A tyrosine on a loop of our target, a putative 3-methyladenine DNA glycosylase, meets both helices of a 63-residue minibinder. All the complexes here are modelled, so structures and binding outcomes alike are predictions, not measurements.

The target: MSSLTPEFFQSDPVDCARDLIGCHLGWGDCSGRIVETEAYHAIGDEACHTFMRPSTRQFVDEHKAGDAYVYLNYGVHWLFNIVVKGPEGDGFVLLRALEPVQGIKAMRQRRGNFPDKLLMAGPGRLTQAMGIGGEHHGRSFLECGLGQLEAGSASAVVSGPRIGISKATELNWRFGDSGSNCLSRKFPSVS

The starting binder: MDEGEVKSHILQIIFNLEQEFGDLDVLVKSGADSGEFIEQTVRFITRLSILLLEFTKELAAMQ

The predicted pose of the binder on its target:
């Protein structure tokens, strides 16, 4: 498997989110296969504007492709986003779910004694399991050795509307491996 | 804040609640009767309480 570099995140946010499905994230002694992502454009995306904090635009301007954007969602969940500097504009990819690969014992120590399929089946679950939090915000994690991304693929990538939005619902910017039992929420049936 | 933004916040809160209740449901149904089980249950109830409080704050700020 080849390692992904920050250059991977210089494509469009939508392409990055889709192409991450099947890739592996390493973080400390843990690793997982990415099975669910969402794309956000920083400008002109009504769903992004709904949840954008006042400092988010400045953060994106001050940071580079591949930097971590980690924030505390509703006081309870750290959400792990990756900054994208695309040719048509900047944005984010949100990691929403992973399949556990390595470090499952450590994940259970952080989350509790859950079945493997539940450990990282959600954006808050995965950050709990991997030990990702506020101290990682703004880090160039691929360059400083904090994390690693290895190229991979999935044969059944599907798309649908993003979770938790009421605007721009026609945009299918949530991506997933439909064969995974670790999704945070099933995709609408293709039927 | 417009109606669409309010609906989006509500949908996100609902998703977070589903995830927290899903975890709690698994813990209860697994039947582990130990200090860890009680500690994990208290932790999840605490997180649910925080989530509901933040939801109330969001609604109050919207009128």
């Amino acid at each position: 498997m080849s390692s992904l570099t920050p250059e991977f995140f210089q494509s469009d946010p939508v392409d990055c989110a889709r192409d991450l499905i099947g890739c592996h994230l390493g973080w400390g002694d843990c690793s997982g296969r990415i099975v669910e992502t969402e794309a956000y454009h920083a400008i002109g995306d009504e769903a992004c504007h709904t949840f954008m904090r006042p400092s988010t635009r400045q953060f994106v301007d001050e940071h580079k492709a591949g930097d971590a954007y980690v924030y505390l969602n509703y006081g309870v969940h750290w959400l792990f986003n990756i900054v994208v500097k695309g040719p048509e504009g900047d944005g984010f990819v949100l990691l929403r779910a992973l399949e556990p690969v390595q470090g499952i014992k450590a994940m259970r120590q952080r989350r509790g004694n859950f079945p493997d399929k539940l450990l990282m089946a959600g954006p808050g679950r995965l950050t709990q399991a991997m030990g990702i939090g506020g101290e990682h915000h703004g880090r160039s994690f691929l360059e400083c050795g904090l994390g690693q991304l290895e190229a991979g693929s999935a044969s059944a990538v599907v798309s649908g509307p993003r979770i938790g939005i009421s605007k721009a619902t026609e945009l299918n910017w949530r991506f997933g491996d439909s064969g995974s039992n670790c999704l945070s929420r099933k995709f609408p049936s293709v039927s | 804040m417009d109606e669409g933004e309010v609906k989006s916040h509500i949908l996100q809160i609902i998703f977070n609640l589903e995830q927290e209740f899903g975890d709690l449901d698994v813990l209860v149904k697994s039947g582990a009767d130990s200090g860890e089980f009680i500690e994990q249950t208290v932790r999840f109830i605490t997180r649910l309480s925080i989530l509901l409080l933040e939801f109330t704050k969001e609604l109050a700020a919207m009128q």

That tyrosine is the target's Tyr74. Every swap is made in the binder, on the current lead, which is the starting design until a mutant improves on it.

Problem: Leu11, in the binder's first helix, rests against target Gly164. Compared with the current lead, does L11V improve predicted binding?

Solution: No, it is on a par. Valine still reaches Gly164, so a smaller hydrophobic side chain seems sufficient, although a few contacts elsewhere slip away.

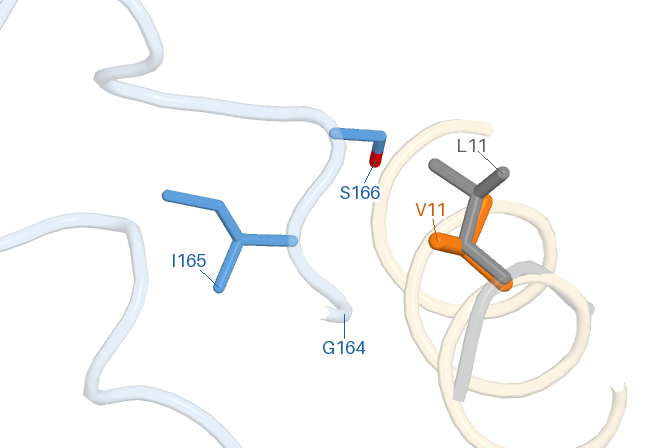
L11V beside target Gly164, Ile165 and Ser166, with the old side chain gray, the new one orange and target residues blue. In every panel, a dashed line is a polar contact in that particular model; the discussion ignores those that don't recur across predictions.

Problem: In the first helix, Glu5 touches target Thr50, and Gln19 hydrogen-bonds to target Arg125 and the Ala121 backbone. Is E5H/Q19Y worth pursuing?

Solution: No, it is predicted to bind far worse. His5 meets target His49, while Tyr19 lies against target Gly122, Pro123 and Arg125 and bonds to Ser184. Losing glutamine's hydrogen bonds may be the cost, but we cannot separate the two swaps.

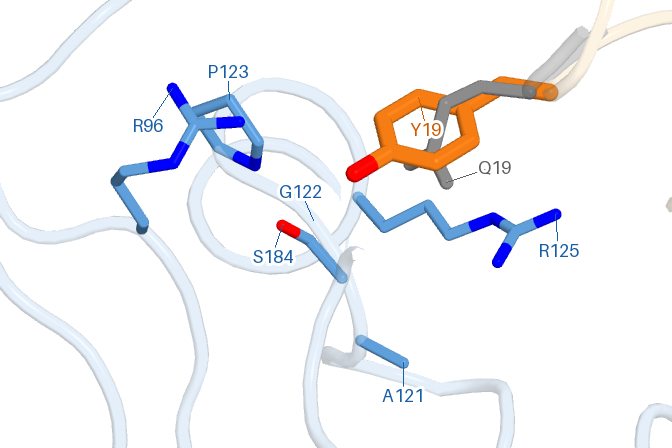
Q19Y among target Ala121, Gly122, Pro123, Arg125 and Ser184.

Problem: Phe15, midway along the first helix, nestles among target Pro123, Ile163 and Ser184. Tighter or looser binding after F15L?

Solution: Much looser, the prediction says. Leucine keeps only Ile163, and binder Gln19 loses its bonds to target Ala121 and Arg125. The ring probably fills a space that leucine cannot, steadying its neighbours too.

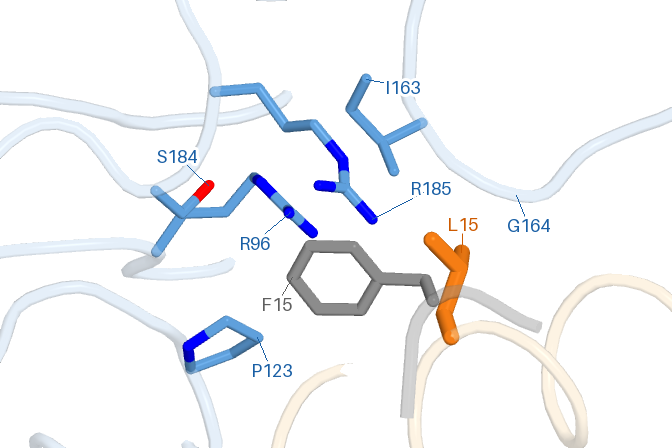
F15L with target Pro123, Ile163 and Ser184.

Problem: His9 hydrogen-bonds to target Tyr74, and Leu27, further along the first helix, touches target Phe114. Can H9E/L27W be regarded as beneficial for engaging the target?

Solution: Yes, it is predicted to be beneficial, and this mutant becomes the current lead. Glu9 bonds to Tyr74 through both side chain and backbone, while Trp27 offers Phe114 a broad aromatic surface. Either could explain the gain.

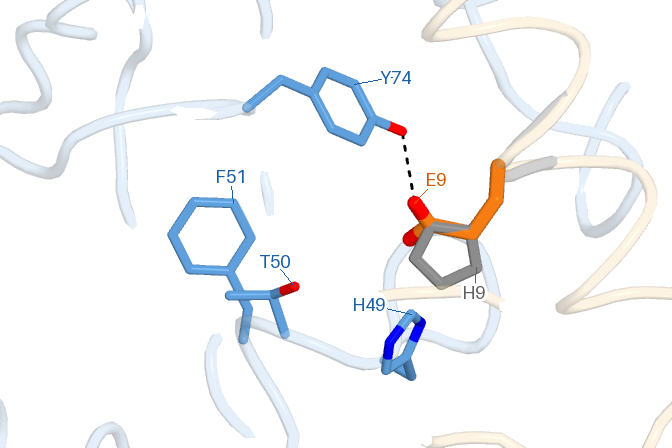
H9E near target His49, Thr50, Phe51 and Tyr74.

Problem: On the first helix, Asn16 touches target Tyr74 and bonds to His77, while Asp23 forms salt bridges with target Arg111 and Arg125. Does N16D/D23A still hold on as well?

Solution: No, it is expected to hold far less well. No reliable placement emerges, so we have no new contacts to read. Alanine cannot pair with arginines, which is a plausible cause, though the new charge at position 16 may also hurt.

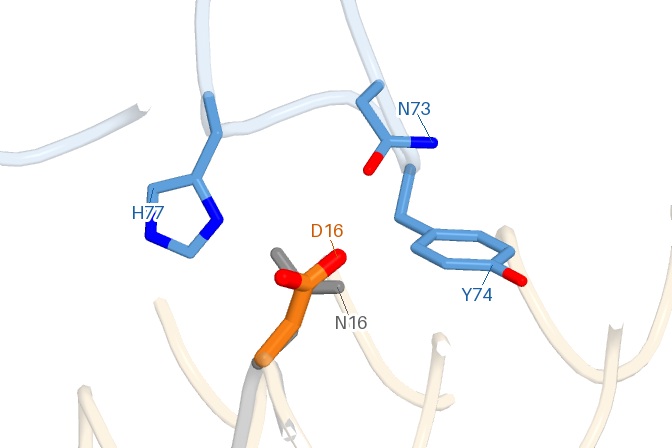
N16D, overlaid on the earlier design's pose, with target Asn73, Tyr74 and His77.

Problem: The backbone of Gly4, early in the first helix, bonds to target Ser166, and Phe15 sits against target Pro123, Ile163 and Ser184. Does G4N/F15W improve on the current lead?

Solution: No, predicted binding declines. Asn4 keeps its bond and touches target Lys167, which loses its salt bridge to binder Asp2. Trp15 adds target Arg185 to its partners, but binder Gln19 releases target Ala121. Either larger side chain may be disturbing its neighbours.

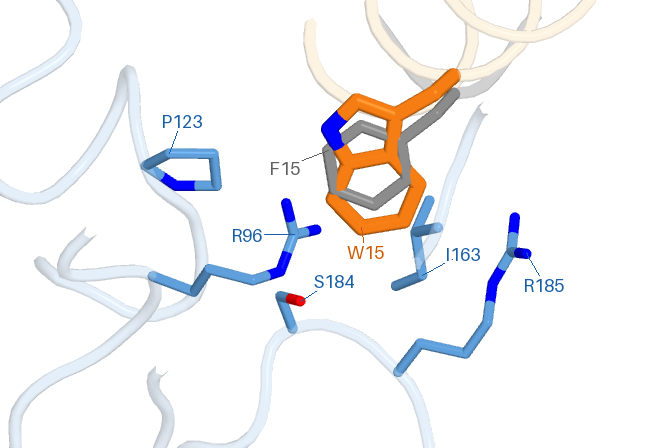
F15W with target Pro123, Ile163, Ser184 and Arg185.

Problem: In the current lead, Glu5 leans on target His49. Is E5D worth pursuing?

Solution: Not for binding, which is computed to be about unchanged. Asp5 keeps His49 and gains a salt bridge with target Lys167. Such pairs often earn little at an interface's edge, where water competes for both charges.

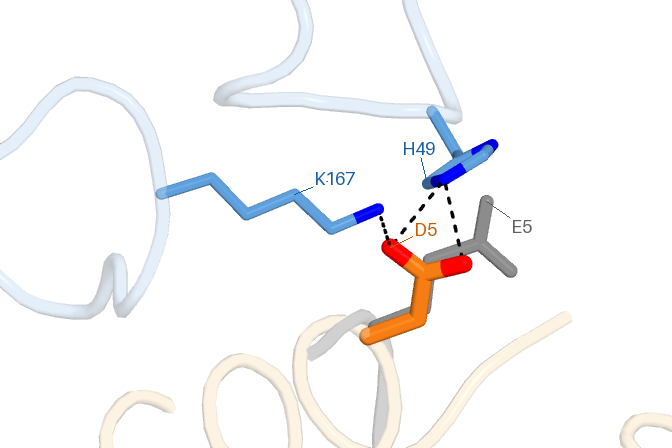
E5D with target His49 and Lys167.

Problem: Binder Glu9 bonds to target Tyr74, and Glu18, on the same helix, pairs with target Arg185. Tighter or looser after E9S/E18Y?

Solution: Looser, as modelled. Ser9 keeps a side-chain bond to Tyr74 but loses the backbone one, and Tyr18 finds no lasting partner. The missing salt bridge, the reduced bonding to Tyr74, or both may be responsible.

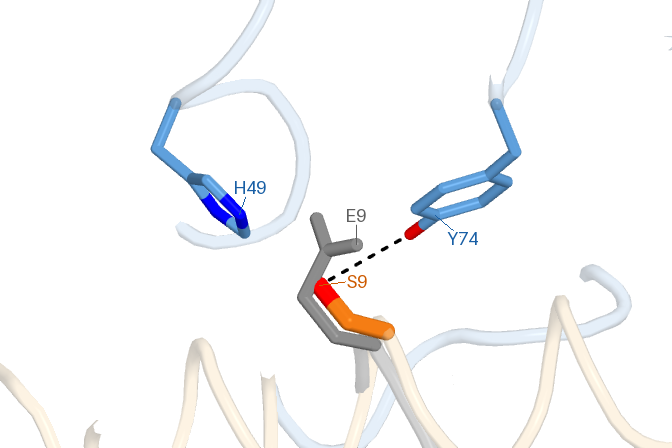
E9S beside target His49 and Tyr74.

Problem: Ser8, in the first helix, hydrogen-bonds to the backbone and side chain of target Ser166. Can we call S8T beneficial?

Solution: No, it is predicted to be inconsequential. Threonine makes the same bonds, presumably because it also carries a hydroxyl close to the backbone.

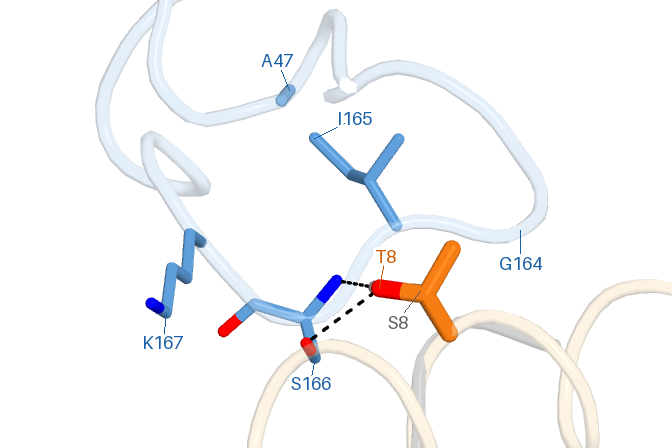
S8T alongside target Ile165, Ser166 and Lys167.

Problem: Glu54, in the binder's second helix, lies against target Tyr74. Does E54K hold the target as well as before?

Solution: No, its computed hold is weaker. Lys54 still touches Tyr74, but binder Asn16 and Glu20 lose contacts with target His77. The charge reversal may act indirectly, since the local contact does not explain the decline.

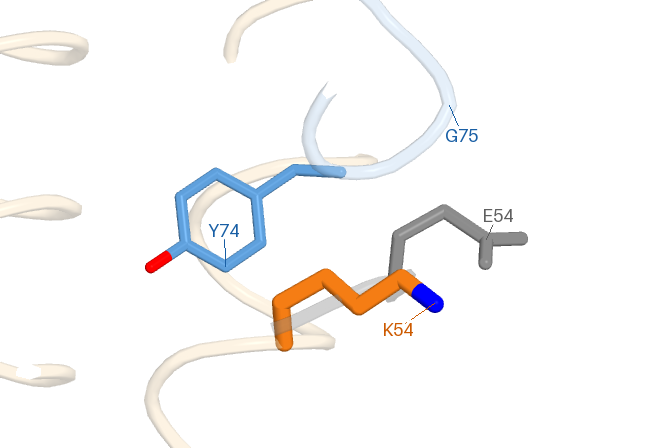
E54K next to target Tyr74 and Gly75.

Problem: In the first helix, Ile13 touches target Tyr74, while Phe15 covers target Pro123, Ile163 and Ser184. Does I13M/F15E bind better than the current lead?

Solution: No, modelled binding declines. Met13 retains Tyr74. Glu15 keeps Ile163 and pairs with target Arg96, but leaves Pro123 and Ser184, and binder Gln19 loses hydrogen bonds. A salt bridge seems a poor substitute for the ring, though Met13 may contribute.

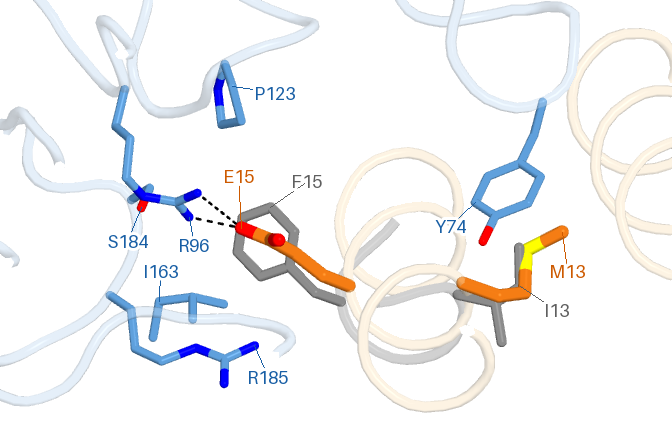
I13M/F15E with target Tyr74, Arg96, Pro123 and Ile163.

Problem: Gln12, in the first helix, touches target Tyr74 and Gly164 and bonds to the latter's backbone. Is Q12R worth pursuing?

Solution: Not for predicted binding, which stays about level. Arginine reproduces those contacts, suggesting that either long polar side chain will serve.

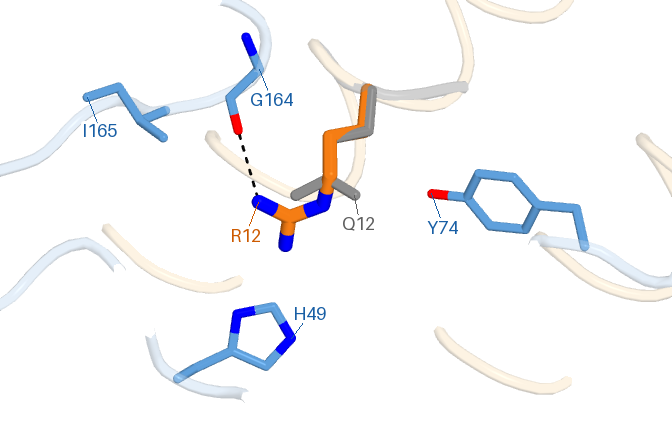
Q12R among target His49, Tyr74, Gly164 and Ile165.

Problem: Lys7, in the first helix, only grazes target Ser166, whereas Phe15 contacts target Pro123, Ile163 and Ser184. Tighter or looser after K7Q/F15E?

Solution: Looser, by prediction. Gln7 remains marginal, Glu15 again pairs with target Arg96, and binder Gln19 again sheds bonds. Seeing this decline with two different companion swaps points toward F15E, without strictly isolating it.

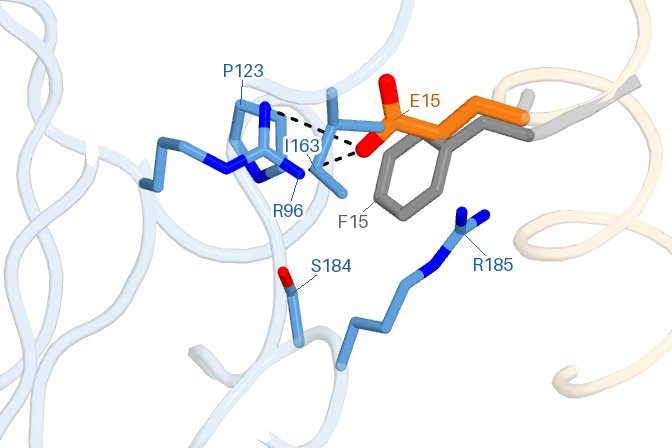
F15E with target Arg96, Pro123, Ile163 and Ser184.

Problem: Binder Ser8 bonds to target Ser166, and Phe55, in the second helix, rests on target Tyr74. Is S8M/F55I beneficial for engagement?

Solution: No, it is predicted to be strongly detrimental, and the complex is too uncertain to assign contacts. Methionine lacks the hydroxyl that serine and threonine share and may crowd the loop, but removing the ring at 55 could also matter.

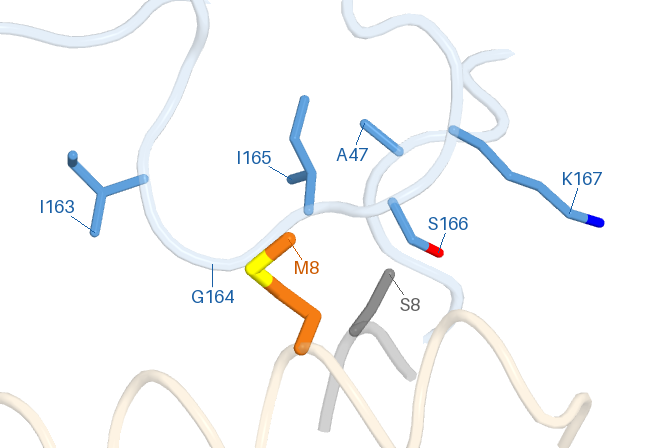
S8M, superimposed on the earlier design's pose, near target Gly164, Ile165 and Ser166.

Problem: The current lead's Leu11 touches target Gly164 and Ser166. Does L11M still hold on as well?

Solution: Yes, about as well in the model, so leucine stays. Methionine adds target Ile165 without evident benefit. Taken with valine, this suggests a position tolerant of different hydrophobic shapes.

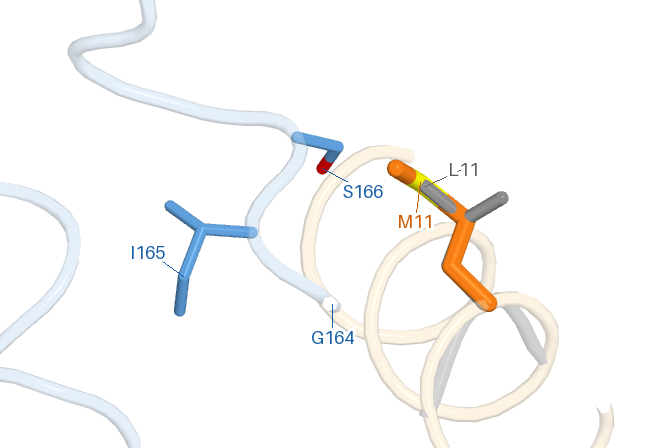
L11M against target Gly164, Ile165 and Ser166.

Problem: Phe44, in the second helix, meets target Phe114. Compared with the current lead, does F44R improve binding?

Solution: Yes, predicted binding improves, and we carry the swap forward. Arg44 lies against target Val76 and His77 instead, while binder Trp27 extends to target Gly112 and Asn113, although binder Asn16 loses His77. No salt bridge appears, so the gain may come from arginine's reach and from room freed for the tryptophan.

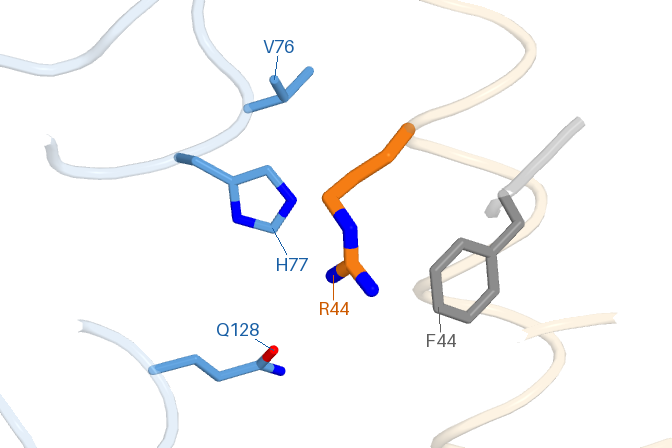
F44R, with the old binder laid onto the new pose, beside target Val76, His77 and Gln128.

The best design overall carries H9E/L27W/F44R and is predicted to bind far better than the start.

Its sequence: MDEGEVKSEILQIIFNLEQEFGDLDVWVKSGADSGEFIEQTVRRITRLSILLLEFTKELAAMQ

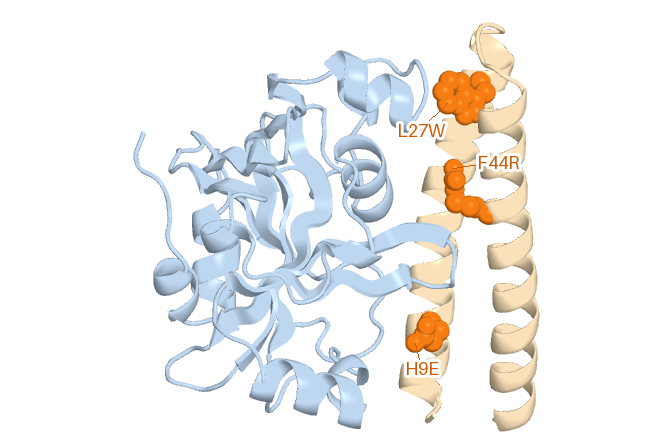
The whole final complex, with the target pale blue, the binder pale orange and side chains that differ from the start as orange spheres.

So what does this target want? The predictions favor a first helix that carries most of the interface, with phenylalanine at 15 against target Pro123, Ile163 and Ser184. They favor Glu9 at target Tyr74 together with Trp27 at target Phe114, and Arg44 reaching from the second helix to target Val76 and His77. With less certainty, because the losses come from paired swaps, they favor a small hydroxyl side chain at 8, glutamine at 19, and acids at 18 and 23 facing the target's arginines.

Binder positions 5, 11 and 12 accept the alternatives tried with little predicted change. The models argue against replacing Phe15, putting lysine at 54, or giving up established polar bonds for bulk. A new contact alone is no promise of better predicted binding, so always ask what the neighbours lose.